# Designing a minibinder for a bacterial YbaK domain protein

How can a small helical protein cover exposed nonpolar side chains while also accommodating the acidic and basic groups around them? That is the problem posed by this site on a bacterial YbaK/aminoacyl-tRNA synthetase-associated domain-containing protein.

Target sequence: MSDPSTALFDYLENLGIKTSTHAHVPLFTVEDSQKLRGDLPGLHSKNLFVKDKKDALWLVVAEENTEIRMNHLHKTLGCARLSFGKPELLLETLGVIPGSVTPFALINDHARKVNFALDSKLAKGDILNFHPLRNDRTTTIQSDDLLRFITSLGYEIRIVDFDEEIGSF

Starting minibinder, 84 residues: GLTKKEILAMGLELIKSQLKTPEERKEFIEKQISGDMFEQLEILADSVDEDEELDEEDLEDIEESKEAIAESAKFLEEIAKENQ

Predicted complex (target, then binder):
Amino acid sequence: MSDPSTALFDYLENLGIKTSTHAHVPLFTVEDSQKLRGDLPGLHSKNLFVKDKKDALWLVVAEENTEIRMNHLHKTLGCARLSFGKPELLLETLGVIPGSVTPFALINDHARKVNFALDSKLAKGDILNFHPLRNDRTTTIQSDDLLRFITSLGYEIRIVDFDEEIGSF
Amino acid sequence: GLTKKEILAMGLELIKSQLKTPEERKEFIEKQISGDMFEQLEILADSVDEDEELDEEDLEDIEESKEAIAESAKFLEEIAKENQ
């Protein structure tokens, strides 16, 4: 039985990106991650797969404490109004099931259908933590290396300051 | 596109690649349902505020997201049934 992370780690290694991976019980929420991970260094995220009324797909990756308002998010992204993506579309597009969304899953978006947005807090961070296509592992990666991974796949990265956008104007 | 049966089979194969026993898979699926739905419902709750004026389009978008959350829970439950 093949490990779903193997192709990901091979790709990262070929880019010269160093990571470390910590095994744990499966984690399901930001709060679960905080309680179960102990003292892992770096920032953690919440990851939203959303679709707008024109069928544009987005993966939005925000720092775990960033407040996101779904009814304002389209203005922030400059797209049509959004709702959460359905599980079949998530699996077909990113190769993951609900609860396992991660920026690493963009490696499975071969057609580059998904638009990518990243919280500026994560882009300015040093060390970030994400699931490596399985929910019982956490992979630590430098922020600059995450950006390099995403751009190597052919994406443009939309950097968003959610704190400035929320409650403004 | 893929049929519903093909999509469910893909979901089950992903879980099998991570977890070897049916009992581990069942526990994982149950925790995914409770955790993922809770986090997404939290985000929707943050989007609804007693002081915020929500128009009809806002309410329609919220209902679509509630439907997607419900479909995610159903999807995971169907995968659990196939994990016999």

All structures and binding effects here come from calculation rather than experiment. Each variant is compared with the parent sequence, meaning the best design up to that point. Replacements are always in the binder.

## The acidic edge and the proline patch

What does G1H+I7L+F38N do?

Prediction: The variant ranks far better. In helix 1, L7 keeps isoleucine's contacts with target E88 and E92 and also reaches L91. Nearby, binder K4 gains a salt bridge to target E88, and the backbone of binder L2 gains a hydrogen bond to target E92. H1 only grazes that glutamate, and position 38 has no lasting contact before or after. A closer fit of helix 1 is plausible, but no single replacement can take the credit. All three are carried forward.

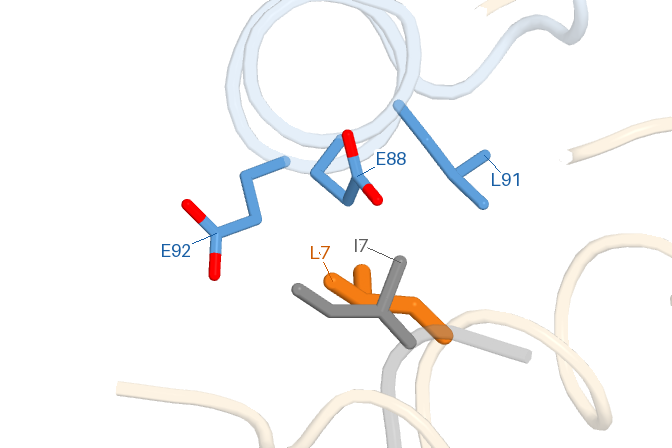
I7L beside target E88, L91 and E92, with the old side chain gray, the new one orange and target residues blue. These views use one predicted model apiece and draw its polar contacts as dashes; only those that persist from model to model count as bonds in the text.

How does S72V, in helix 3, fare?

Prediction: It is inferior by the score. Valine touches target P87 as well as P98, but binder L76 loses target I97 and P98, and binder Q32 loses its hydrogen bond to target S100. The branched side chain may unsettle its neighbours, and S72 stays.

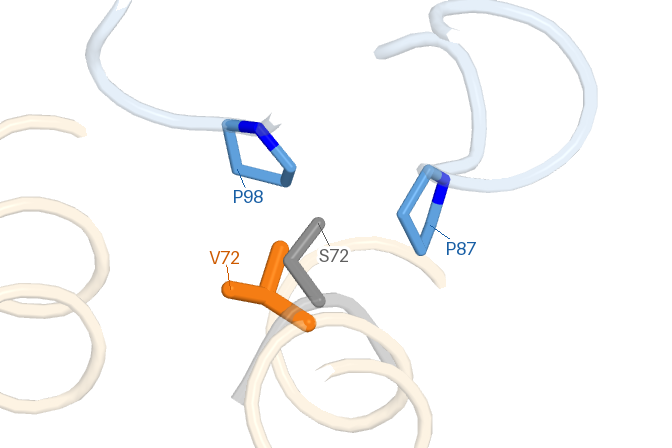
S72V with target P87 and P98.

What follows from I79V, farther along that helix?

Prediction: Computed affinity is lower. Isoleucine brushes target I97, whereas the shorter valine makes no stable contact. Even this marginal nonpolar cover may be useful, and I79 is retained.

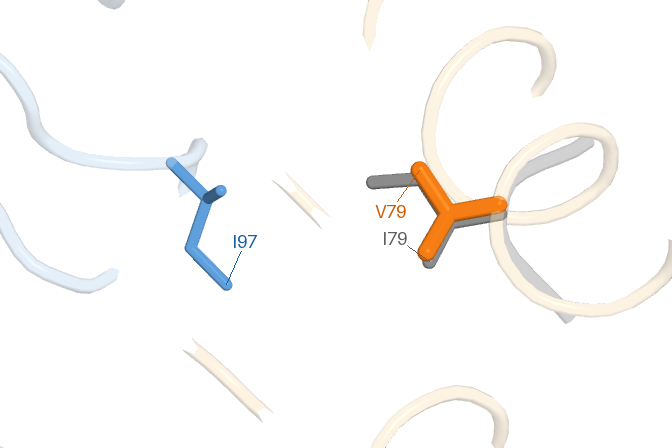
I79V with target I97.

## Helix 2 and its surroundings

Does S34E make a difference?

Prediction: It is predicted to boost binding and joins the parent sequence. Neither serine nor glutamate at this helix 2 position engages the target steadily, so the contacts do not explain the gain.

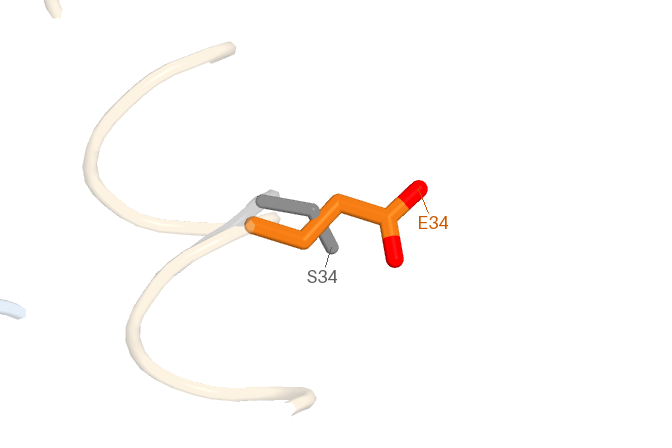
S34E, with no target residue near enough to draw.

What happens with Q40M?

Prediction: This variant ranks far worse and is dropped. Q40, in helix 2, lies against target F84. Methionine might seem a natural partner for an aromatic ring, yet the variant cannot be placed reliably on the target. The polar amide may matter, though the cause remains uncertain.

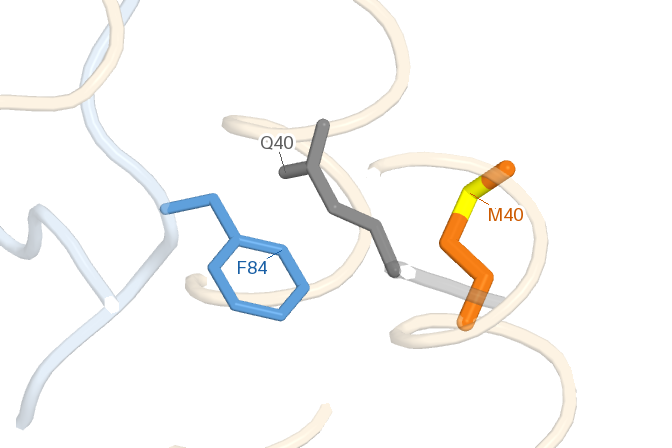
Q40M near target F84, with the variant laid onto the parent's pose.

How does K16R+Q32N+E52D compare?

Prediction: The combination is predicted to diminish binding and is set aside. N32 still touches target F28 and bonds to the P98 backbone, but loses glutamine's contacts with G99 and S100. D52 gives up glutamate's hydrogen bonds to target N71 and H72. Position 16 has no steady partner either way. Both helix 2 side chains become shorter, which suggests lost reach, although their effects cannot be separated.

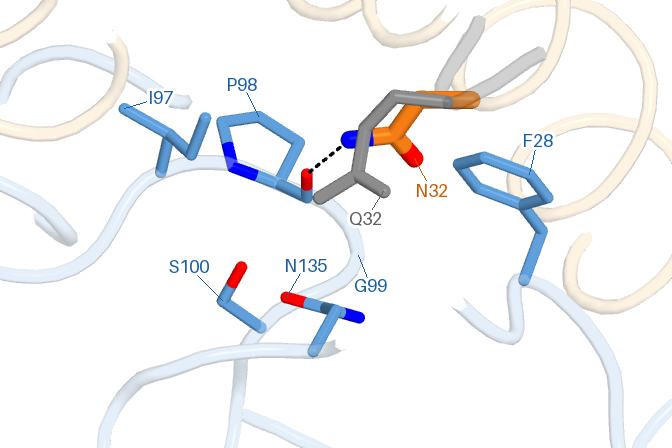
Q32N among target F28, P98, G99 and S100.

Back on helix 1, what does L7Y bring?

Prediction: Modelled affinity is lower, so leucine remains. Tyrosine still meets target E88, L91 and E92, and adds a hydrogen bond to E92. However, binder L2 and K4 lose their links to those glutamates. The larger ring may displace the start of the helix, costing more than the new bond repays.

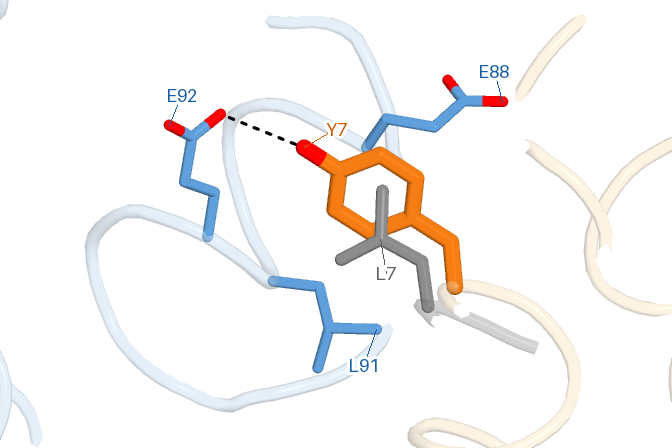
L7Y with target E88, L91 and E92.

What is the effect of Q32M?

Prediction: It is predicted to be harmless but offers no gain, and Q32 stays. Methionine gives up hydrogen bonds to target S100 and the P98 backbone while nestling against target F28, I97, P98 and G99. Nonpolar contact from a similarly long side chain seems to offset the lost bonds.

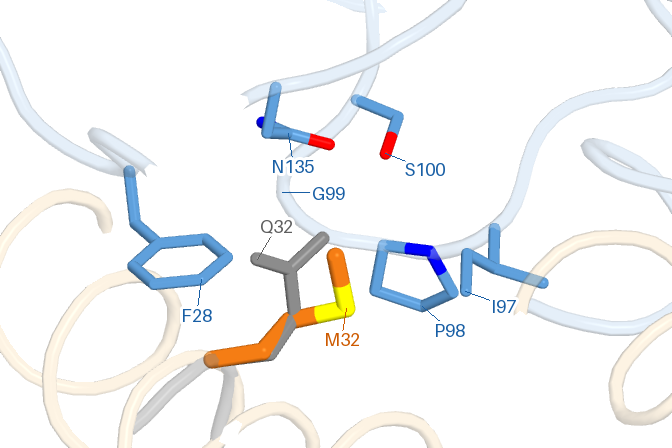
Q32M among target F28, I97, P98 and G99.

How does the interface respond to I43S?

Prediction: The replacement is predicted to be harmful and is not kept. From helix 2, isoleucine rests against target L48 and F84, while serine holds neither. A small polar group probably leaves this hydrophobic surface poorly covered.

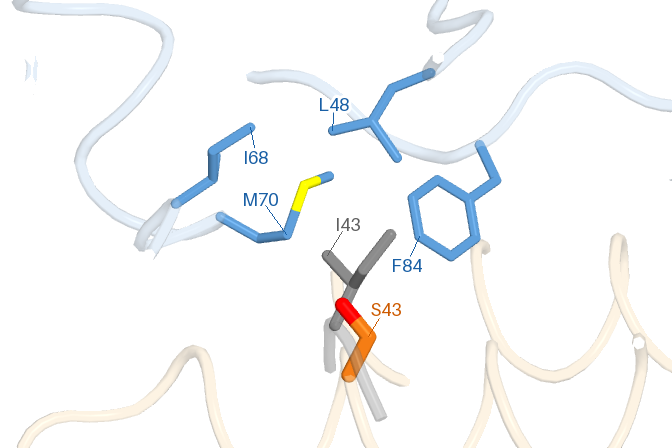
I43S with target L48, I68, M70 and F84.

## The basic residues and neighbouring loops

What comes of D61Q, in helix 3?

Prediction: The ranking is essentially unchanged, and D61 stays. Aspartate's salt bridges to target K53 and R81 give way to a glutamine contact with target L82. Binder D55 picks up a bridge to R81, which may compensate.

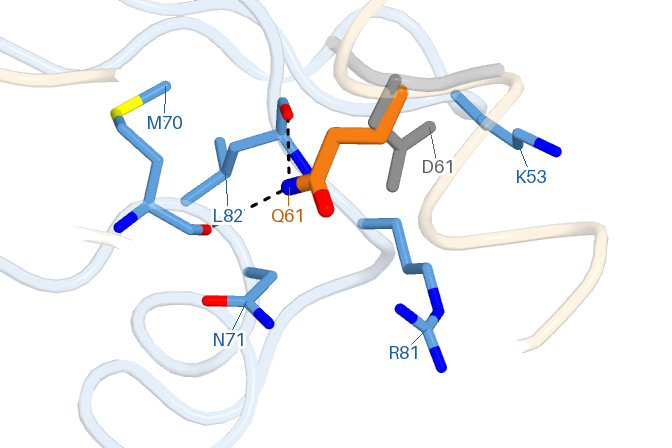
D61Q with target K53, R81 and L82.

Where does E13L+E57R+L76F rank?

Prediction: It ranks worse and is discarded. L13 makes fuller contact with target M1 than glutamate does, but R57 puts a positive charge beside target R81 in place of a salt bridge. F76 keeps leucine's contacts with target I97 and P98, while binder Q32 loses target G99 and S100. Charge repulsion or crowding by the ring could contribute, but neither is tested alone.

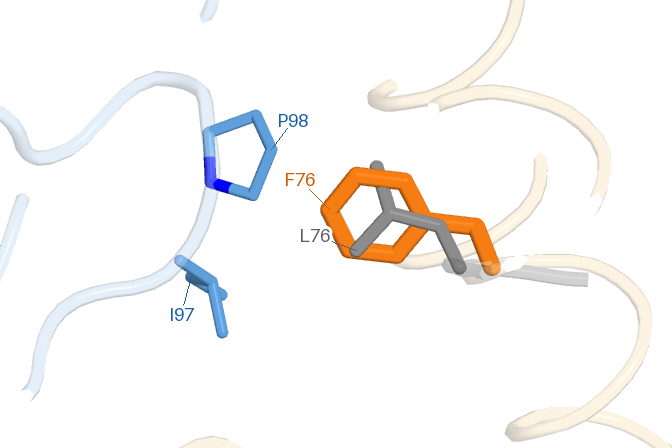
L76F with target I97 and P98.

What about D49N+L54I+E67I?

Prediction: Computed affinity is about the same, and the parent sequence stands. Salt bridges from binder D49 to target R69 and from binder E67 to target K86 disappear, as does the faint contact of loop residue L54 with target N71. Such charge pairs may be worth little, perhaps because water competes for them.

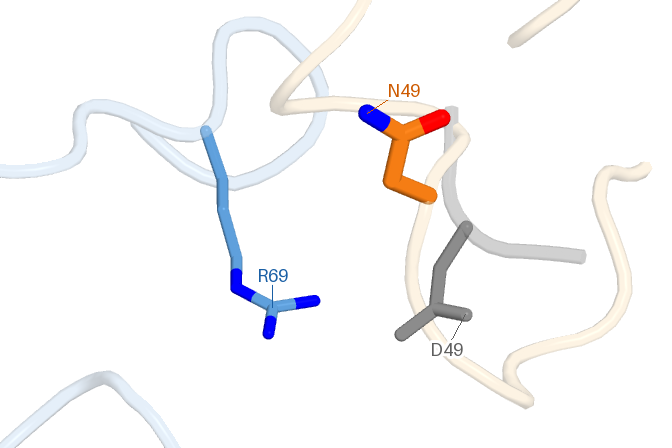
D49N with target R69.

How does Q18A+D61E+E64M perform?

Prediction: It is far inferior by the score and is rejected. In helix 1, A18 loses glutamine's hydrogen bond to the target N135 backbone and only skims R134. E61 keeps the bridge to target R81 but not to K53. M64 forfeits both a bridge to target K53 and a hydrogen bond to S83, although binder E60 now pairs with K53. Since D61Q is tolerated, losing the bridge from position 61 is unlikely to be the whole explanation, and the polar losses may add up.

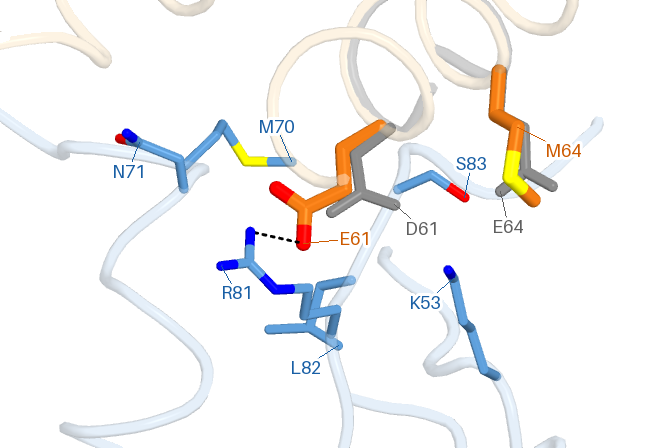
D61E+E64M with target K53, R81 and S83.

What does L19A do in the loop after helix 1?

Prediction: It is predicted to be helpful and is carried forward. Neither side chain has a steady target contact. Next door, however, the binder S17 backbone gains a hydrogen bond to target R134, and binder Q18 reaches target D136. A smaller residue may let the end of the helix settle closer.

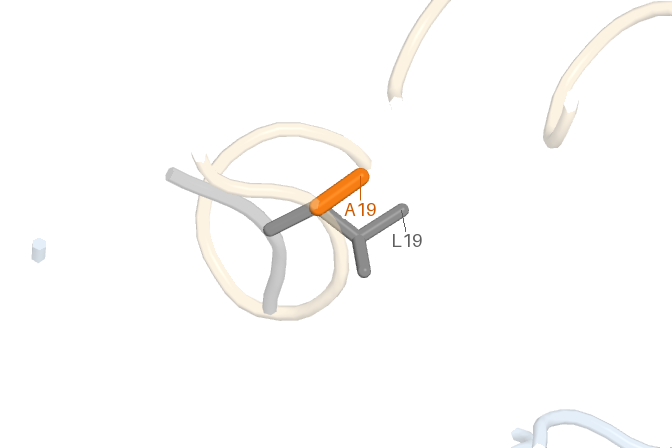
L19A, with no target residue close enough to show.

What results from E57M, in helix 3?

Prediction: It ties roughly with the parent sequence, which keeps E57. Methionine stays against target R81 without glutamate's salt bridge, while binder E52 gains a bridge to target R69. A negative charge at position 57 thus appears dispensable.

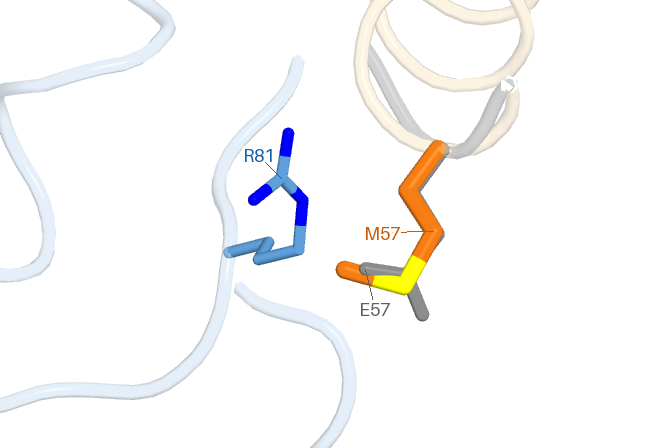
E57M with target R81.

## The whole interface

The best design carries G1H+I7L+L19A+S34E+F38N. It ranks far better than the start, and its interface is modelled with confidence.

Final sequence: HLTKKELLAMGLELIKSQAKTPEERKEFIEKQIEGDMNEQLEILADSVDEDEELDEEDLEDIEESKEAIAESAKFLEEIAKENQ

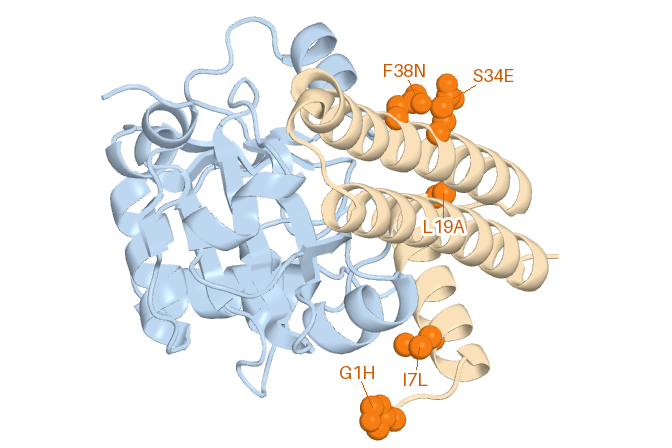
The final complex, with the target pale blue, the binder pale orange and side chains that differ from the start as orange spheres.

The predictions favor a closely fitted centre around target F84, with hydrophobic I43 and glutamine at binder position 40. Near target I97 and P98, they favor keeping the binder's small S72 and nonpolar L76 and I79. Position 32 accepts a long side chain, either glutamine or methionine. At the acidic edge, the preferred arrangement has leucine at binder position 7, with L2 and K4 free to bond to the target's glutamates.

The best-ranked designs also keep binder Q18 and E64, although their separate contributions are unknown. Charges at binder positions 49, 57, 61 and 67 look more negotiable. A19 and E34 are favored despite having no steady target contact.

The replacements to avoid, by these predictions, are methionine at 40 above all, then serine at 43, tyrosine at 7 and valine at 72 or 79. Combined variants also caution against stripping the polar groups from 18 and 64, shortening 32 and 52, or placing a positive charge beside target R81.